# Exploring substitutions in a minibinder against a Brassica U-box protein

The target is a U-box domain-containing protein from Brassica.

Target sequence: MGTETYITVPSFFKCPISLDVMRSPVSLCTGVTYDRASIQRWLDGGNNTCPATMQVLRTKEFIPNLTLQRLIKAWSDSVGRYAAASPPPDPTLKEVNESLRRLSLEKDDC

Starting binder sequence: SPSMEEKKRKNDDGKIETIFLFSFKGKTEIMPFLFDDDELDDEEFIEAIKQQAKLAFKEFLRNNFGEEYLKELQ

Predicted starting complex, target first:
């Protein structure tokens, strides 16, 4: 197997319900963060538990996790830039840009 | 030996580009961030980025090589 470089999708950025990168992270009283749409659907389905911990919720109110939203945005903006960029003249970024381009082609070929 | 390197620069748009490069035994992963220059003064935000990089590096080691190497990061 050859050496490959991958862009990591941090597991903390993923909603435990949808397994996708969160768009609007919100935290429950259990301390677990979900994408707002996913946890709202869970609760609207008649559930009263935190899916990740199975604890019964004392409150169905949730608080936006603005710090996590900023982290996800900073990461997402950077990933989008690398996927779109031509190789830059800066030699320290050439290998990184080439690896990102390969990863995009592998995902798109399917 | 496992390596996490931080590469940081300010680009021509005035934004901060930060890349965390994880490498060990021929495998590499990157965790990149792009944010505005004035966010460098937000110590809570910068600490959050560094904490996320450390967590991602632990996952890189666990997923590819097993839990034994996690002890060296505690």
């Amino acid at each position: 197997m050859g050496t490959e470089t991958y862009i990591t999708v941090p597991s903390f950025f993923k909603c435990p319900i949808s397994l996708d990168v969160m768009r609007s992270p919100v935290s429950l009283c259990t301390g677990v963060t979900y994408d707002r749409a996913s946890i709202q659907r869970w609760l609207d389905g008649g559930n009263n538990t935190c899916p990740a911990t199975m604890q019964v919720l004392r409150t169905k109110e949730f608080i936006p996790n603005l710090t996590l939203q900023r982290l996800i945005k900073a990461w997402s903006d950077s990933v989008g830039r690398y996927a779109a960029a031509s190789p830059p003249p800066d030699p320290t970024l050439k290998e990184v840009n080439e690896s990102l381009r390969r990863l995009s082609l592998e995902k798109d070929d399917c | 030996s496992p390596s996490m390197e931080e590469k940081k620069r300010k680009n021509d748009d005035g934004k901060i580009e930060t890349i965390f490069l994880f490498s060990f035994k021929g495998k590499t992963e990157i965790m990149p961030f792009l944010f505005d220059d004035d966010e460098l003064d937000d110590e809570e935000f910068i600490e959050a980025i560094k904490q996320q990089a450390k967590l991602a590096f632990k996952e890189f080691l666990r997923n590819n090589f097993g839990e034994e190497y996690l002890k060296e990061l505690q």

All structures and binding effects here are computed rather than measured, so they may be mistaken.

## 1. E29Q, I30V and E39I

In the starting binder, Glu29 hydrogen-bonds to target Thr8, and Glu39 forms a salt bridge with target Arg70. Binder Ile30 pairs its backbone with target Tyr6 and Thr8 and touches Ile7 and Leu100.

The mutant is predicted to bind worse and is dropped. Gln29 keeps its hydrogen bond, but Val30 loses the backbone pairing and Ile39 only grazes Arg70. Either loss could contribute.

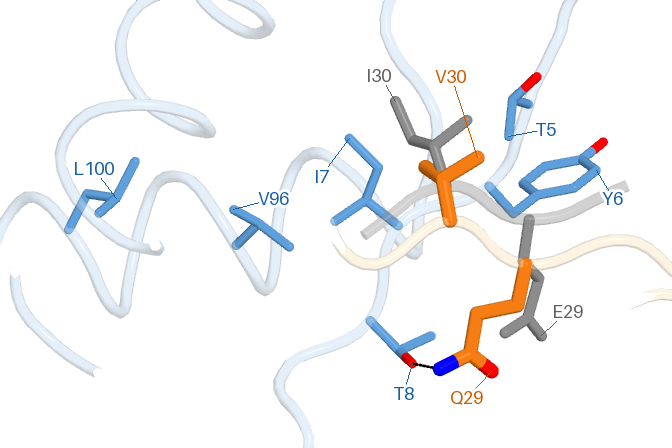
I30V and E29Q near target Tyr6, Ile7 and Thr8, with old side chains gray, new ones orange and target residues blue. Throughout, dashed lines are the polar contacts of just the one model drawn; the description keeps to bonds found in a majority of the models.

## 2. A56K

Ala56, in the binder's second helix, has no steady target contact. Lysine is expected to reduce affinity sharply, and the binder can no longer be placed reliably. A long, charged side chain may not fit here.

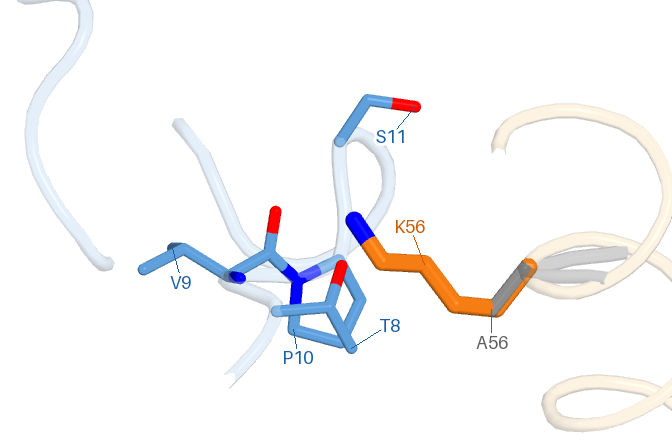
A56K overlaid on the parent pose, near target Val9, Pro10 and Ser11.

## 3. L34Q

Leu34, on the binder's third strand, shares a backbone hydrogen bond with target Ala74 and rests against Asp77 and Ser78. Glutamine is expected to hurt binding. All these contacts survive, so they do not explain the result, though a polar amide may be costlier to bury than leucine.

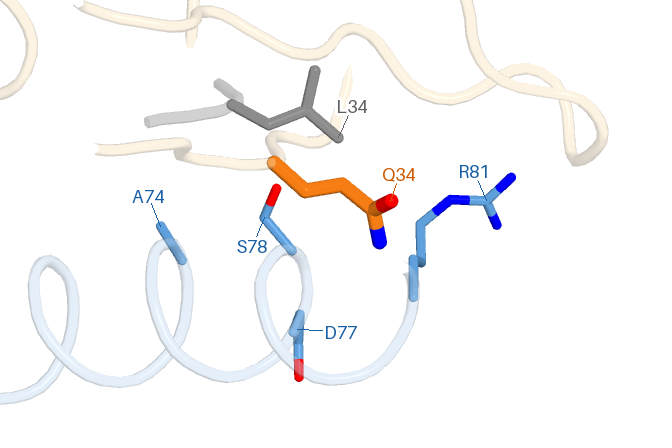
L34Q beside target Ala74, Asp77 and Ser78.

## 4. P32F

On the same strand, Pro32 nestles against target Ile7, Ser78 and Tyr82. The mutant is expected to be a much weaker binder. Its placement is uncertain, perhaps because a space suited to proline's compact ring cannot take phenylalanine.

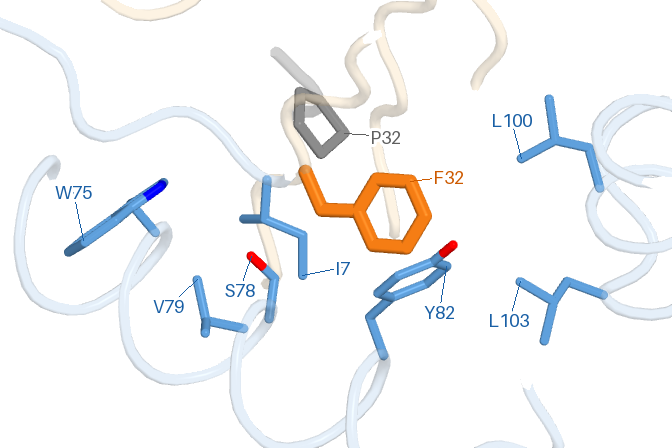
P32F among target Ile7, Ser78 and Tyr82.

## 5. E29D

This substitution shortens binder Glu29, which hydrogen-bonds to target Thr8. Predicted affinity is about the same, and the parent sequence stays. Asp29 still bonds to Thr8 and also touches target Tyr6, while binder Ile30 loses its backbone bond to Thr8. Gains and losses may cancel.

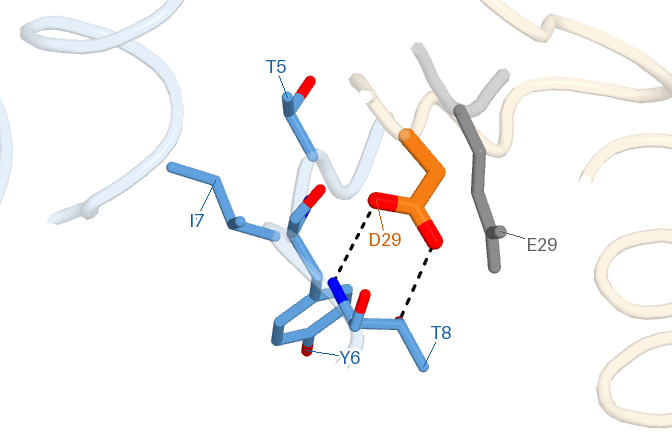
E29D beside target Tyr6 and Thr8.

## 6. F33M, F45H and Q52N

Binder Phe33 lies against target Ala74 and Trp75. From the binder's second helix, Phe45 meets target Arg70 and Leu71, and Gln52 meets target Phe12, Phe13 and Leu71.

Together, the substitutions are expected to reduce affinity greatly, and no dependable complex emerges. Replacing both phenylalanines may weaken hydrophobic packing, but the individual effects cannot be separated.

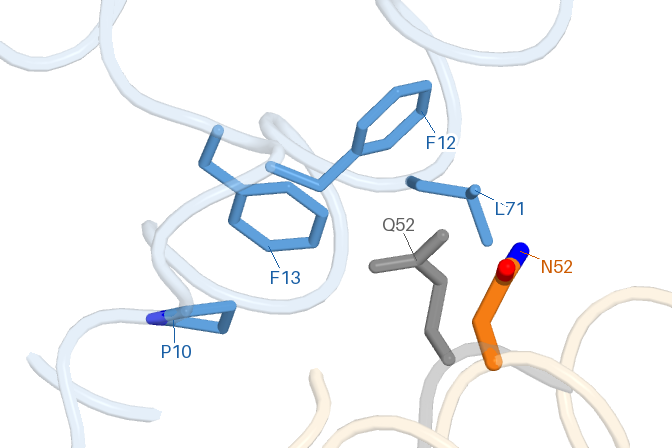
Q52N overlaid on the parent pose, near target Phe12, Phe13 and Leu71.

## 7. K27Q, L34W and Q52K

Binder Lys27 only brushes target Glu4. Binder Leu34 contacts target Ala74, Asp77 and Ser78, while binder Gln52 reaches target Phe12, Phe13 and Leu71.

This mutant is predicted to bind far worse, with no clear bound arrangement. Tryptophan might crowd the target helix, or lysine might bury a charge among nonpolar groups.

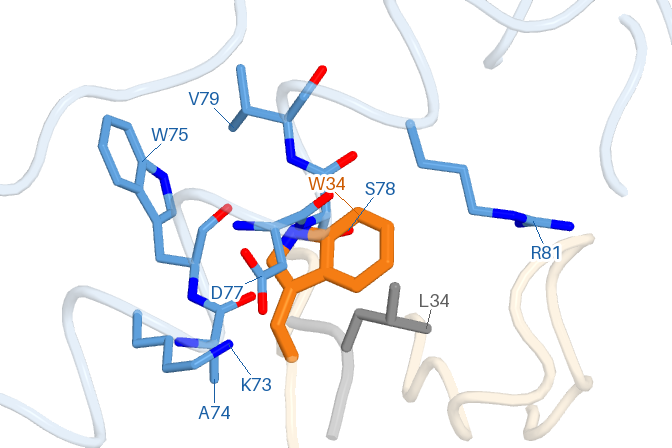
L34W overlaid on the parent pose, against target Ala74, Asp77 and Ser78.

## 8. G26L

Gly26, in the loop before the binder's third strand, hydrogen-bonds through its backbone to target Thr3. Leucine is expected to hurt binding severely, leaving the docking uncertain. The loop may need backbone angles that glycine adopts easily, or may lack room for a side chain.

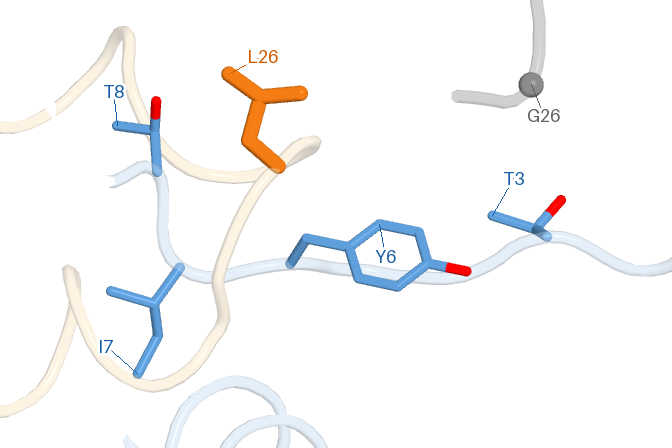
G26L overlaid on the parent pose, near target Thr3 and Tyr6.

## 9. G26S, P32I and L34I

Binder Gly26 bonds to target Thr3, while binder Pro32 and Leu34 both lean on the target helix around Ser78. A much weaker binder is expected from this combination, and its contacts cannot be assigned. Each position has already proved sensitive alone, so any of the substitutions could be responsible.

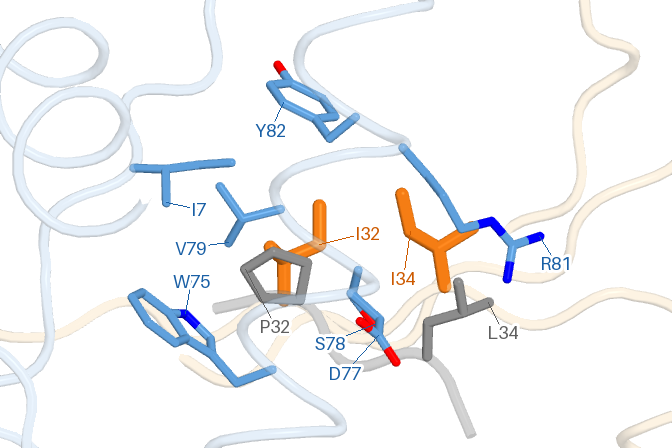
P32I and L34I near target Ile7, Asp77, Ser78 and Tyr82.

## 10. I30A, P32T and F33N

Binder Ile30 pairs with target Tyr6 and Thr8. Binder Pro32 touches target Ile7, Ser78 and Tyr82, and its neighbor Phe33 covers target Ala74 and Trp75.

The mutant is predicted to bind far worse and has no trustworthy placement. Smaller or more polar residues probably strip hydrophobic surface from the third strand.

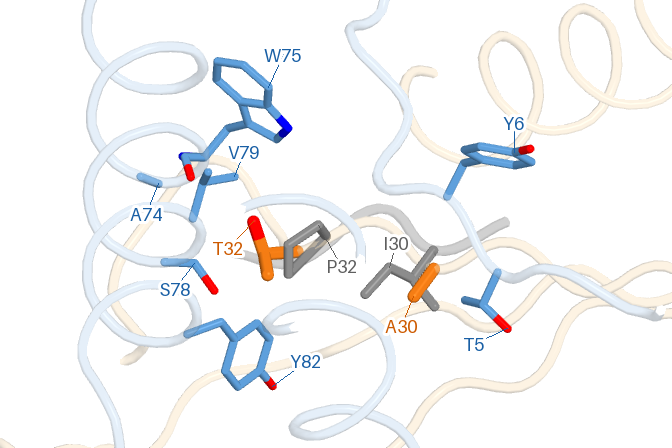
I30A and P32T overlaid on the parent pose, near target Tyr6, Ser78 and Tyr82.

## 11. G26A

Alanine adds just a methyl group to binder Gly26, whose backbone bonds to target Thr3. The substitution is expected to reduce affinity drastically, and the complex is poorly defined. With both alanine and leucine disfavored, the loop likely needs glycine itself.

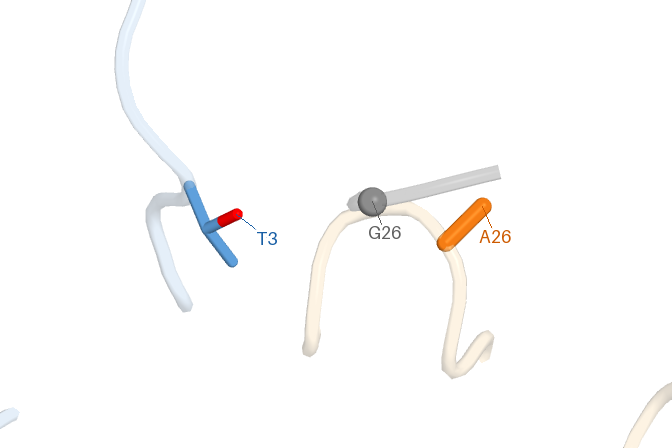
G26A overlaid on the parent pose, beside target Thr3.

## 12. R9Y

Arg9, on the binder's first strand, makes no lasting contact with the target. Tyrosine is predicted to leave binding essentially unchanged and is not kept. It forms no steady contact either, which may explain the neutral result.

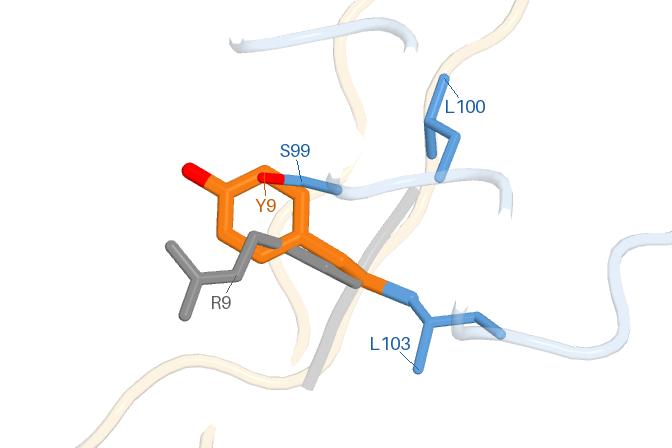
R9Y near target Ser99, Leu100 and Leu103, with the parent overlaid on the mutant's pose.

## 13. E59L

Glu59, in the binder's second helix, hydrogen-bonds to target Ser11. The mutant is expected to be a weaker binder. Leu59 hardly reaches Ser11, and its side chain cannot hydrogen-bond, a likely reason for the decline.

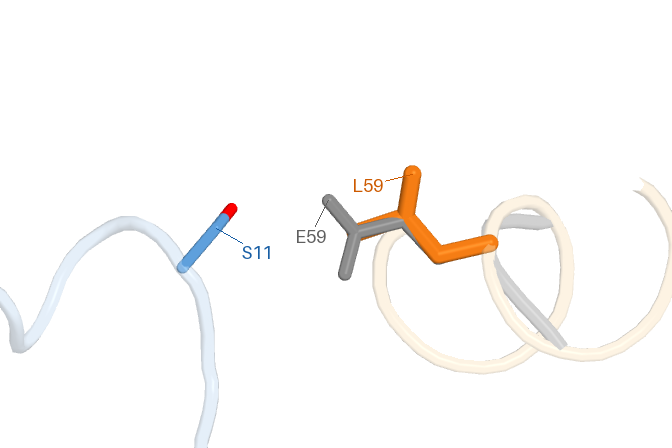
E59L beside target Ser11, with the parent overlaid on the mutant's pose.

## 14. E17K

Glu17, on the binder's second strand, forms a salt bridge with target Arg81. Reversing the charge is expected to reduce affinity. Lys17 merely skims target Ser78 and Tyr82, and binder Pro32 loses contact with Tyr82. The lost bridge, perhaps with repulsion from Arg81, is a plausible cause.

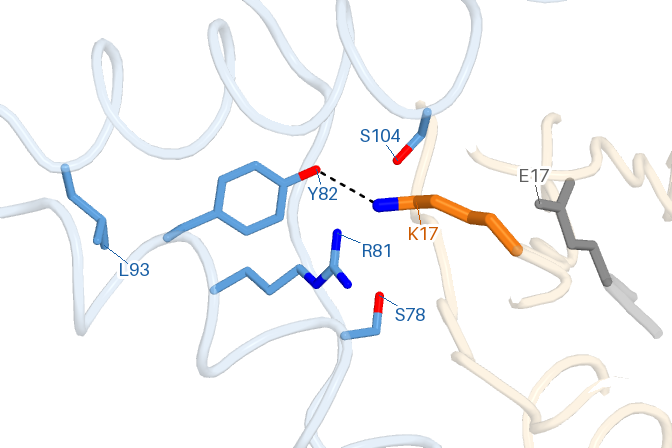
E17K near target Ser78, Arg81 and Tyr82.

## 15. R9S

Serine replaces binder Arg9, which has no steady partner on the target. The substitution is expected to enhance affinity, and this mutant becomes the parent sequence.

Ser9 has no steady partner either, but the binder shifts. Its Glu17 gains a hydrogen bond to target Ser78, and its Met31 trades target Thr8 for Phe13. Binder Ile30 loses its backbone bond to Thr8 and its contact with target Leu100. The benefit seems indirect, and since tyrosine is neutral in effect, small size may matter more than lost charge.

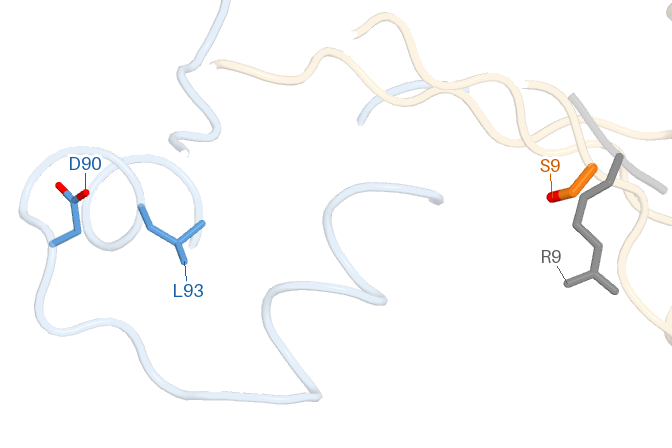
R9S with target Asp90 and Leu93.

## 16. I19L, E29L and Q52S

In the new parent sequence, Ile19 on the second strand lightly touches target Tyr82. Binder Glu29 bonds to and rests on target Thr8, and binder Gln52 contacts target Leu71.

The mutant is predicted to bind better, and all three substitutions join R9S in the parent sequence. Leu19 settles against Tyr82, Leu29 lies across target Tyr6 and Thr8, and Ser52 meets target Phe12. Binder Lys27 and Phe60 also reach Tyr6, and binder Ala56 reaches Phe12, although contacts from binder Ile30 to target Ile7 and binder Met31 to target Phe13 disappear. Better coverage of Tyr6, Phe12 and Tyr82 may outweigh the lost hydrogen bond, but no single substitution can be credited.

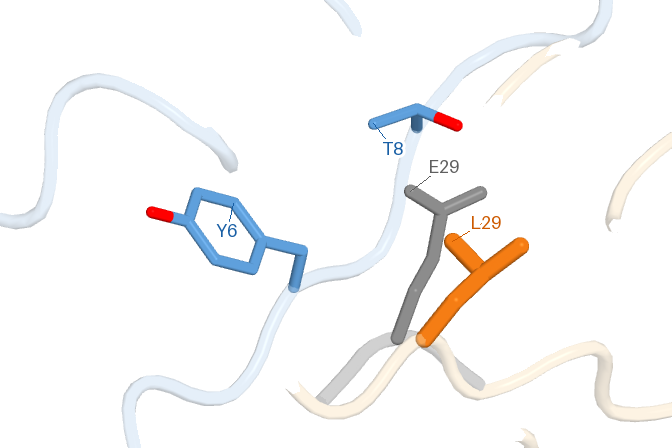
E29L beside target Tyr6 and Thr8.

## 17. L29F, P32Y and F60R

Binder Leu29 and Phe60 both contact target Tyr6, with Leu29 also touching target Thr8. Binder Pro32 sits against target Ser78, Val79 and Tyr82.

These substitutions are expected to hurt binding greatly and are discarded. No reliable complex is obtained. Tyrosine at position 32 may crowd the site, as suspected for phenylalanine, though disrupted packing around Tyr6 could also contribute.

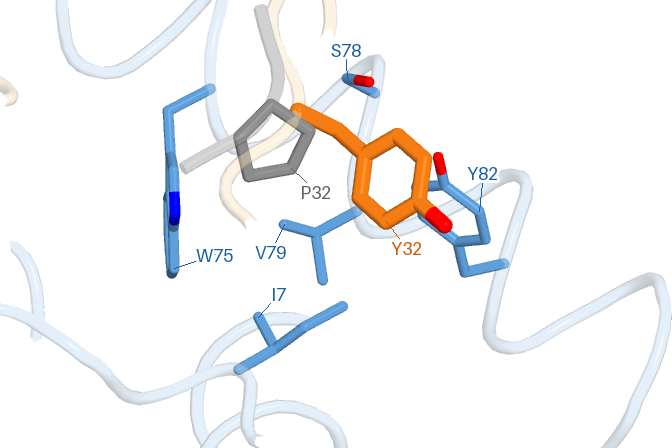
P32Y overlaid on the parent pose, near target Ser78, Val79 and Tyr82.

## What the predictions favor

The best design is mutant 16, carrying R9S, I19L, E29L and Q52S. It is predicted to bind far better than the starting binder, with a confidently modelled interface.

Final binder sequence: SPSMEEKKSKNDDGKIETLFLFSFKGKTLIMPFLFDDDELDDEEFIEAIKQSAKLAFKEFLRNNFGEEYLKELQ

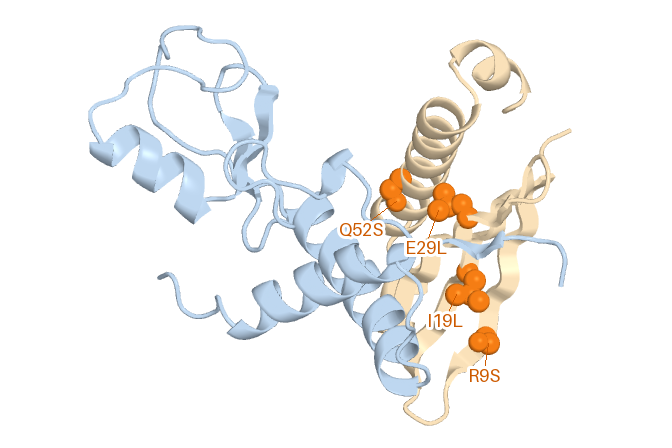
The final complex, with the target pale blue, the binder pale orange and side chains that differ from the start as orange spheres.

The predictions favor a binder strand that pairs with target Glu4 and Tyr6 through the backbones of Thr28 and Ile30, preceded by glycine at position 26. Further along, compact Pro32, aromatic Phe33 and aliphatic Leu34 fit the target helix from Ala74 to Tyr82.

Mostly nonpolar packing surrounds this strand. Binder Leu19 covers target Tyr82, binder Leu29 and Phe60 cover target Tyr6, and binder Phe45, Ala48 and Ile49 gather around target Leu71. The binder's small Ser52 and Ala56 accommodate target Phe12. Acidic binder residues supply polar links: Glu39 and Asp42 to target Arg70, Glu59 to target Ser11, and Asp13 (Glu17 in the starting binder) to target Arg81. Serine is favored at binder position 9 despite lacking steady contact.

In the binder, the predictions argue against adding a side chain at 26, an aromatic ring at 32, glutamine at 34, lysine at 17 or 56, or a nonpolar replacement such as leucine at 59.